Side-chain changes in a minibinder against a Nocardia WXG100 protein

A tryptophan in a short loop between helices marks one end of a long, mostly nonpolar site on the target, a WXG100 family type VII secretion target from Nocardia.

Target sequence: MVRGGPTVTGKHGESLSIVPDEVRALGNYVYSIADALRAALDSAGRDVSALTSSGWIGSAANGFNQGWSEVESGGQQIFTALTTMAEKLGVTAQTYEQRDQSGAGNLAGLDLP

Starting binder, 65 residues: MTEKEFKKKLAKILKKLIKTLEEAEKELESLKKKNGNDEVKEVLALFIEDIGTLEKFIERAMKRI

Predicted starting complex, target first:
């Protein structure tokens, strides 16, 4: 038996796992779904703000605004969880950016009515 | 505008948002069922759970109207 064969040295492999291409593509798709949900939440927030600022006052309006604050906080939790999910799927922000232009049509099935 | 009209418009906005969240959940559940990889299933399950939590917050906000 002879030593030899190729020697391959890792460089930035500590935070990377070995991820098949199919899993990486799925992670990018999941990230794009989350991004669409963030956009939907932002749009709803603007519409809600327009209504709650247009003359609706009183204890019912105050109670609703408190409840809506919980919704906005929950939306932040989803965005934080996206970072964790991306790391588990081996998806980085740079990888997601590369797919951004080609992925624009992938959200057609999730279009808001 | 009456308080009833404000509440009706708000409910319409929030119901549309909930429907969008429910559609995303269905897509993620379908992806999870098609995938045999345990790590992928775990990631999808966590995302689905977070979406469900957000739906509950929206339902709470609607009840405060």
């Amino acid at each position: 038996m002879v030593r030899g064969g190729p020697t391959v040295t890792g460089k930035h492999g500590e935070s990377l796992s070995i991820v098949p291409d199919e899993v990486r593509a799925l992670g990018n798709y999941v990230y794009s779904i989350a991004d669409a949900l963030r956009a939907a939440l932002d749009s709803a927030g603007r519409d809600v703000s327009a209504l709650t600022s247009s003359g609706w006052i009183g204890s019912a309006a105050n109670g609703f605004n408190q409840g809506w604050s919980e919704v906005e906080s929950g939306g932040q939790q989803i965005f934080t969880a996206l970072t964790t999910m991306a790391e588990k799927l081996g998806v980085t922000a740079q990888t997601y950016e590369q797919r951004d232009q080609s992925g624009a049509g992938n959200l057609a099935g999730l279009d808001l009515p | 505008m009456t308080e009833k009209e404000f509440k009706k418009k708000l409910a319409k906005i929030l119901k549309k948002l909930i429907k969008t969240l429910e559609e995303a959940e269905k897509e993620l559940e379908s992806l999870k069922k098609k995938n045999g990889n345990d790590e992928v299933k775990e990631v999808l399950a966590l995302f689905i759970e977070d979406i469900g939590t957000l739906e509950k917050f929206i339902e709470r906000a609607m009840k405060r109207i």

The binder lays two helices along the site, from target W56 and F64 at one end to target L26 and M85 at the other. All structures and outcomes here come from computing and comparing predicted complexes, and none is measured. Each trial changes the incumbent, the best design so far, and every change is to a binder residue.

Trial 1 is K9Q+E42Q. In helix 1, K9 rests on target L51, and in helix 2, E42 grazes target K88. The variant ranks about level with the start, which remains the incumbent. Q9 still meets L51, while Q42 has no lasting contact. The L51 contact probably uses the hydrocarbon stem that lysine and glutamine share.

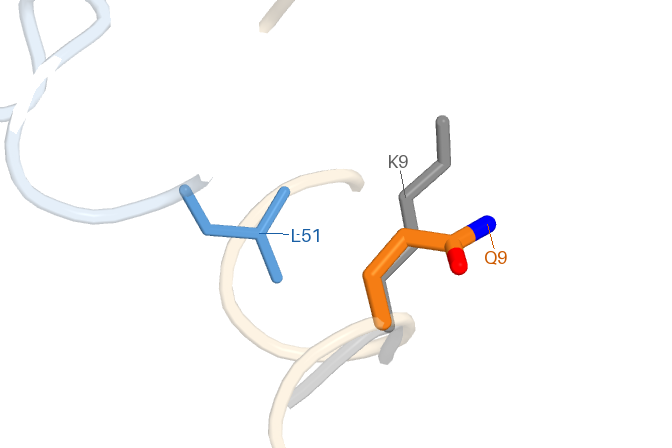
K9Q beside target L51, with the old side chain in gray, the new one in orange and the target in blue. Here and below, any dashes link polar atoms that lie close in one sampled model; the discussion ignores those that don't recur across predictions.

Trial 2 is E27A+R60V. E27 in helix 1 hydrogen-bonds to target Y29, and R60 in helix 2 forms a salt bridge with target E70. The pair comes out far behind in the prediction and is dropped. A27 now touches target I33, V60 has no regular partner, and several contacts elsewhere rearrange. Losing polar links at both ends of the interface is the likely cost, though their shares cannot be separated.

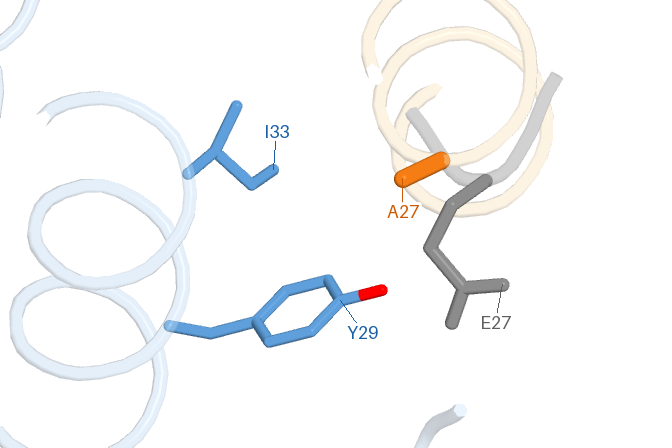
E27A with target Y29 and I33.

Trial 3, I51D+A61K, alters helix 2, where I51 touches target L37 and A61 sits against target F64 and G67. It ranks far lower, and the incumbent stays. The binder cannot be placed reliably, so there are no new contacts to read. Either charge might be costly in nonpolar surroundings, and lysine also needs much more room than alanine.

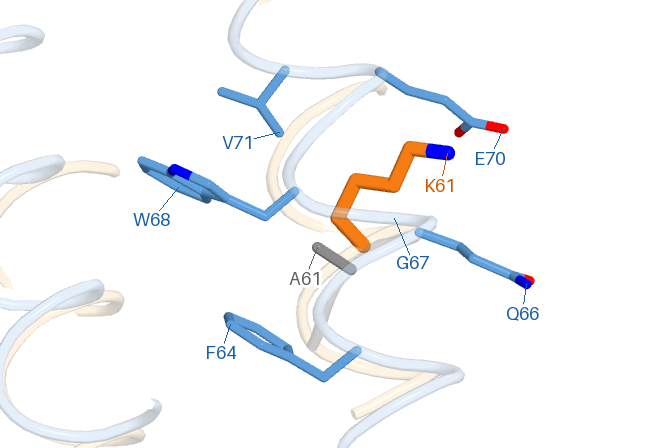
A61K, laid onto the earlier design's pose, near target F64, G67, W68 and E70.

Trial 4 is V40I+F57Y, also in helix 2. V40 contacts target L26, and F57 lies over target E70, V71 and G74. The prediction is essentially unmoved, and neither change is kept. I40 additionally reaches target L89, and Y57 covers the same residues as before. The shared aromatic ring seems to do the work at 57, with no evident gain from a hydroxyl.

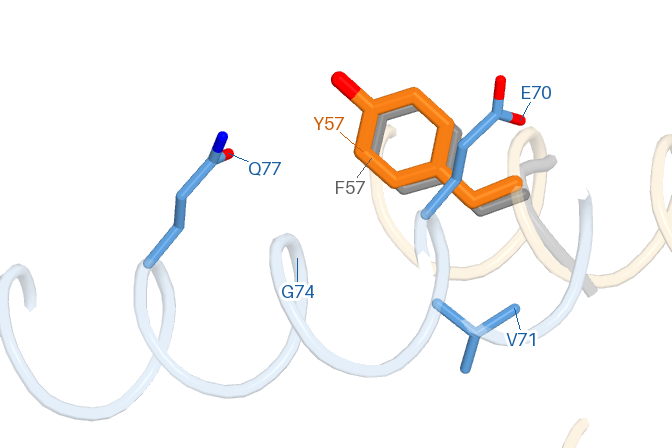
F57Y with target E70, V71, G74 and Q77.

Trial 5 is L21E+F57D. L21 in helix 1 leans on target L37, while F57 covers target E70, V71 and G74. Together the changes are predicted to diminish binding greatly, and they are discarded. No dependable arrangement of the complex emerges. Carboxylates are costly to remove from water, which plausibly makes them poor replacements for these nonpolar side chains, and D57 could also repel target E70.

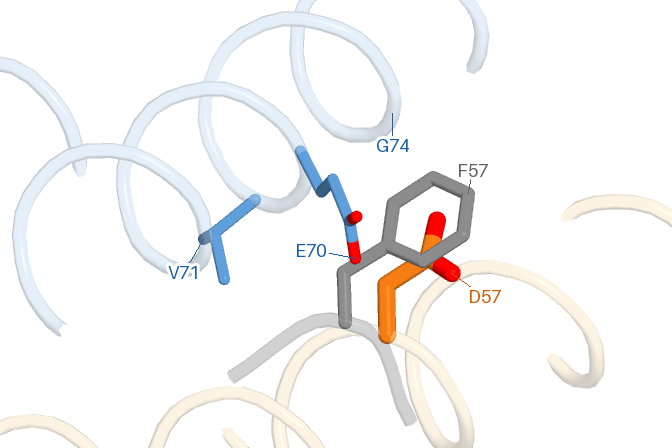
F57D with target E70, V71 and G74.

Trial 6, I13Q+L54Y, changes both helices. I13 lies against target A44 and D47, and L54 sits among target V71, G74, G75 and I78. The variant falls far behind the incumbent in the prediction. Its placement is too uncertain to give contacts. Tyrosine may be too bulky where the helices approach closely, or glutamine too polar at 13, or both.

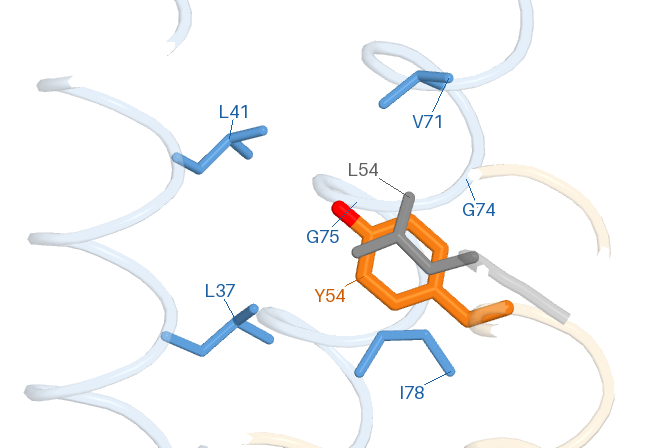
L54Y among target L37, L41, V71, G74, G75 and I78.

Trial 7 is L17Y+F47I. L17, midway along helix 1, touches target A40 and L41, and F47 in helix 2 touches target V30, A34 and M85. This design ranks higher and becomes the incumbent, carrying both changes forward. Y17 keeps the leucine's partners and adds target A44 and V71, while I47 meets target A81 and L82. The binder shifts, bringing its F6 onto target T52 and its I13 onto target V48, and giving up some other contacts. A larger ring spanning both target helices and a smaller residue at 47 may seat it better, but neither change is tested alone.

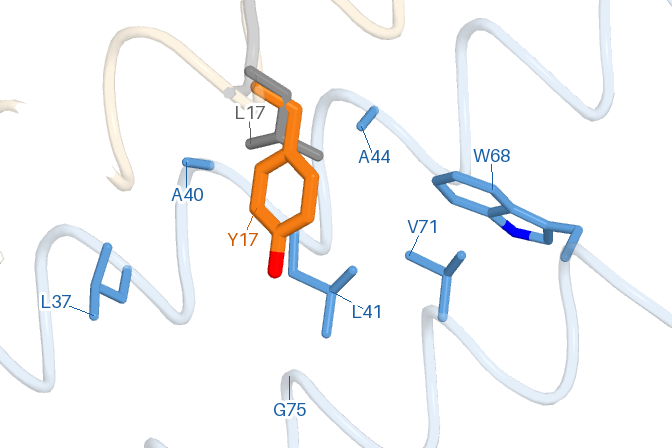
L17Y among target L37, A40, L41, A44, W68 and V71.

Trial 8 is F6E+L54M. F6, early in helix 1, rests on target L51 and T52, and L54 on target V71, G74 and I78. Predicted binding is sharply diminished, so the incumbent holds. E6 only brushes target L51 and S54, whereas M54 retains the leucine's partners and adds target G75. This points to the lost ring at 6 as the likelier cause, without clearing the methionine.

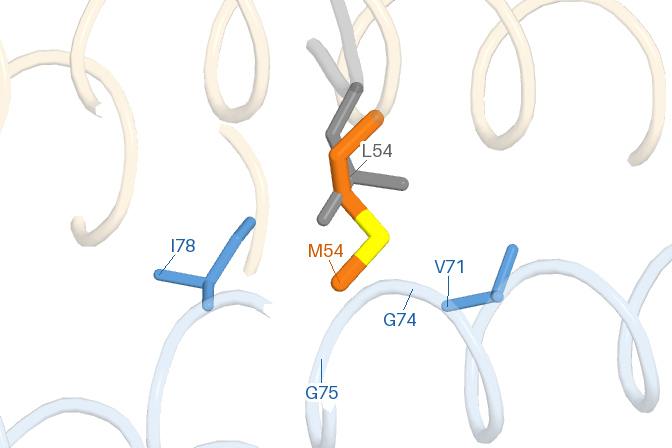
L54M with target V71, G74, G75 and I78.

Trial 9, I13L+L14M, changes neighbors in helix 1. I13 contacts target A44, D47, V48 and L51, and L14 contacts target W68. The result is a near tie, and the incumbent is unchanged. L13 keeps only D47, but M14 reaches target F64 as well as W68. Losses at one position may be offset at the other, or both may simply accept similar nonpolar residues.

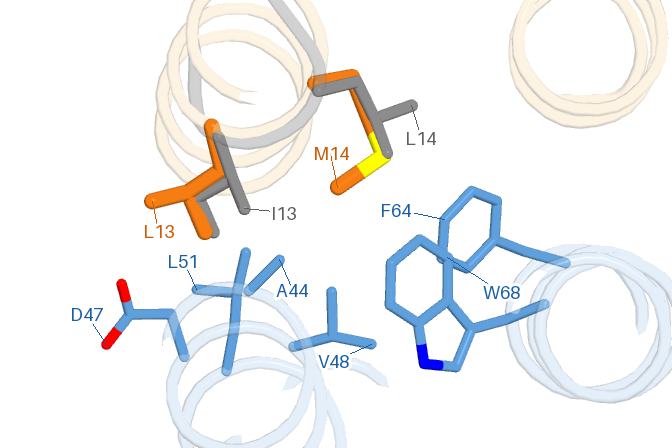
I13L+L14M with target A44, D47, V48, L51, F64 and W68.

Trial 10 is L28F+I58T. L28 in helix 1 touches target I33 and L82, and I58 in helix 2 touches target V71. The ranking hardly moves, and the pair is set aside. F28 lies against target Y29, V30 and I33, while T58 only skims V71. The binder shifts, and its Y17 trades target A44 and V71 for a hydrogen bond to the backbone of target L37. The site appears to allow another seating of similar quality.

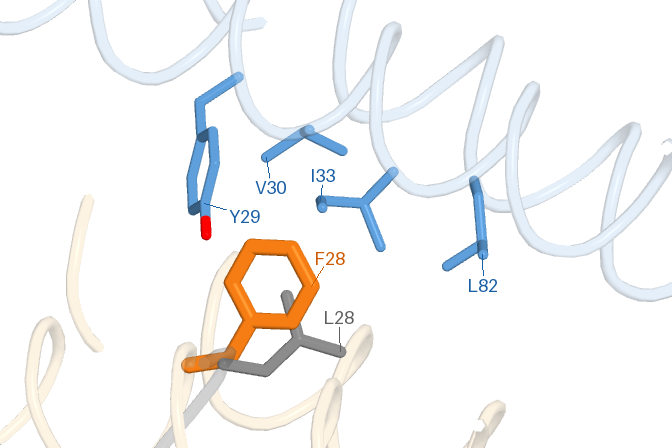
L28F with target Y29, V30, I33 and L82.

Trial 11 is F6Y+G36K. F6 sits on target L51 and T52, and G36, in the loop joining the binder's helices, has no consistent target contact. The pair comes out ahead in the prediction, and both changes enter the incumbent. Y6 presses against target L51 and W56 and hydrogen-bonds to the backbone of target S54 and W56 and to the S54 side chain. Binder F57 also gains target G67. The hydroxyl probably helps by engaging the loop's polar groups while the ring preserves nonpolar contact. K36 remains off the target, though an indirect contribution cannot be excluded.

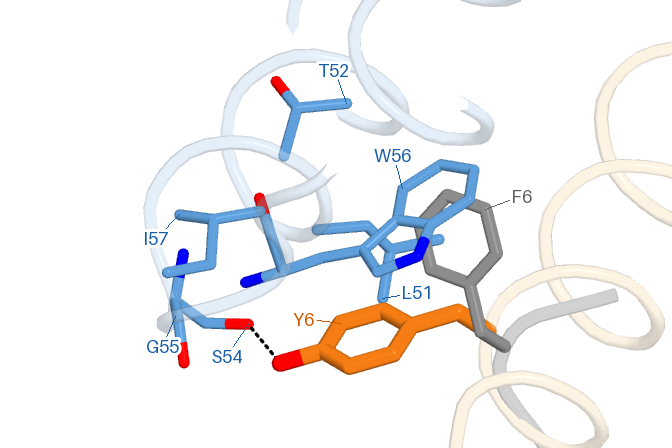
F6Y with target L51, T52, S54, G55 and W56.

Trial 12 is E25F+V43D. E25 in helix 1 has no regular target partner, and V43 in helix 2 touches target M85. The variant ranks alongside the incumbent and does not replace it. F25 finds no partner either, while D43 keeps M85 and forms a salt bridge with target K88. That bridge may only repay the cost of bringing a charge to the interface.

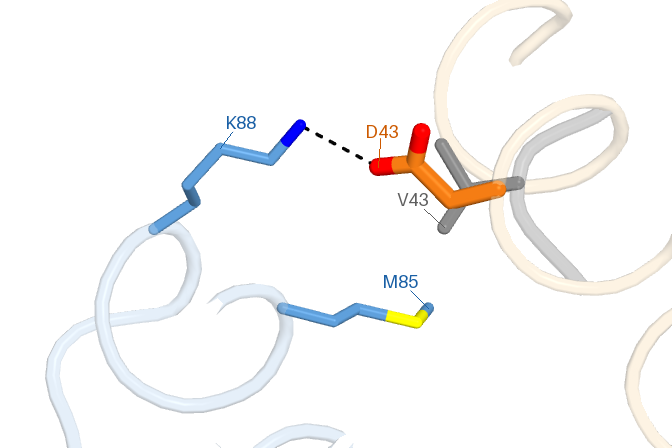
V43D with target M85 and K88.

Trial 13, S30G+I51V, alters S30, which is off the interface in helix 1, and I51, which now rests on target I78. Predicted binding is about the same, so the incumbent stays. G30 makes no lasting contact, and V51 still reaches I78. A slightly smaller branched residue seems sufficient there.

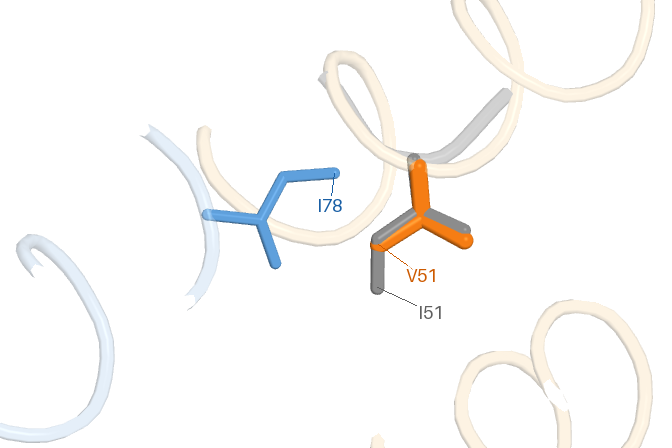
I51V beside target I78.

Trial 14 is V40L+I51V. V40 has only glancing contact with target L26 and M85, and I51 touches target I78. This pair comes out even in the prediction and is not adopted. L40 settles against target M85 and L89, and V51 holds I78. As with isoleucine in trial 4, extra contact from position 40 brings no evident gain, perhaps because it lies at the edge of the site.

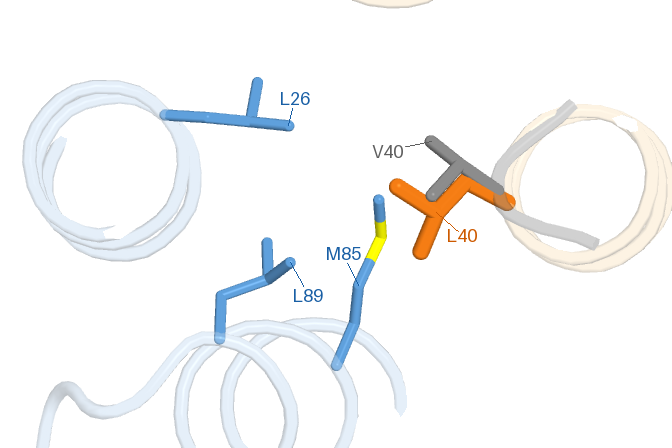
V40L with target L26, M85 and L89.

Trial 15 is K9G+E23D, both in helix 1. K9 lies on target L51, and E23 has no persistent contact. Little separates the variant from the incumbent, which is retained. G9 all but loses L51, and D23 gains nothing. Since both glutamine and glycine are tolerated, the side chain at 9 appears to contribute little.

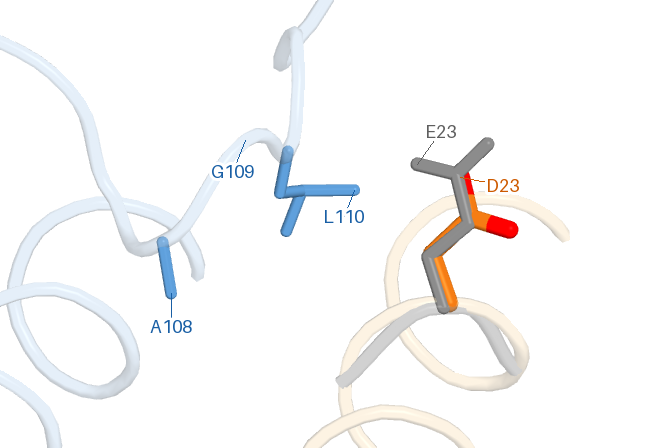
E23D with target A108, G109 and L110.

Trial 16 is E23I+I47Q. E23 sits outside the interface, while I47 contacts target A81 and L82. The variant ranks lower and is dropped. I23 finds no stable partner, Q47 keeps only L82, and binder F57 loses target G67 and V71, although a few contacts appear elsewhere. A polar amide on a nonpolar patch is the more likely cause.

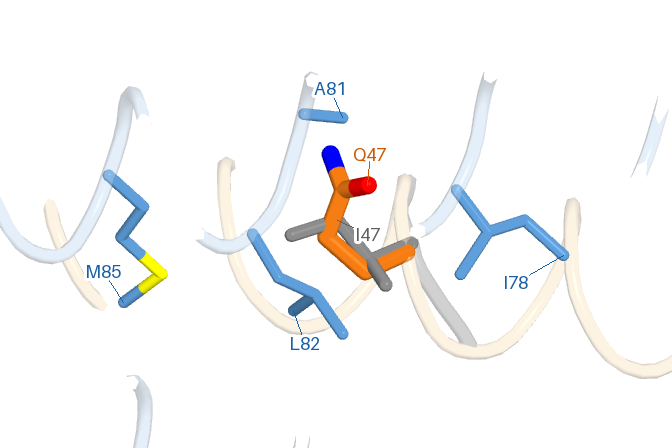
I47Q with target I78, A81, L82 and M85.

The best design overall is the incumbent from trial 11, which carries F6Y+L17Y+G36K+F47I. It ranks far higher than the start, and its interface is predicted with confidence.

Final sequence: MTEKEYKKKLAKILKKYIKTLEEAEKELESLKKKNKNDEVKEVLALIIEDIGTLEKFIERAMKRI

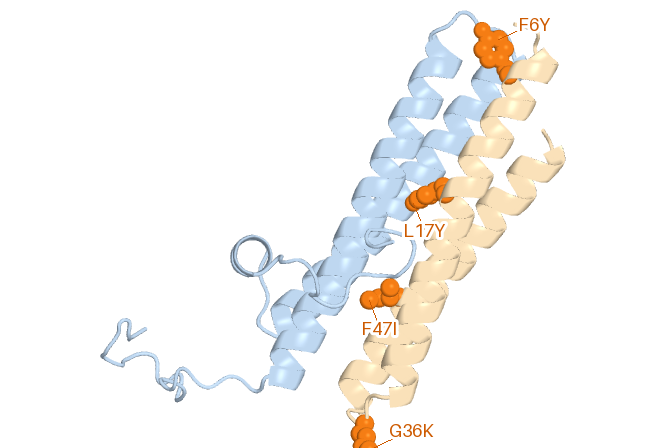
The final complex, with the target pale blue, the binder pale orange and the side chains of F6Y+L17Y+G36K+F47I as orange spheres.

Against this target, the predictions favor a continuous nonpolar face with polar groups placed where they have partners. On binder helix 1, that means tyrosine at 6, with its ring on target L51 and W56 and its hydroxyl at the loop, and tyrosine at 17, spanning target A40, L41 and V71. Nonpolar residues at 10, 13, 14, 28 and 31 fill out the face, and binder E27 hydrogen-bonds to target Y29. On helix 2, they favor isoleucine at 47 against target A81 and L82, isoleucine or valine at 51 against target I78, leucine at 54, and an aromatic ring at 57 over target E70 and V71. These preferences are inferred from paired changes and modelled contacts.

Binder positions 9, 23, 25, 30, 40, 42 and 43 appear permissive, and an added contact or salt bridge there need not raise the ranking. The predictions argue against charges at 6, 21, 51, 57 and 61, glutamine at 47, glutamine at 13 combined with tyrosine at 54, and removing the polar side chains at 27 and 60 together.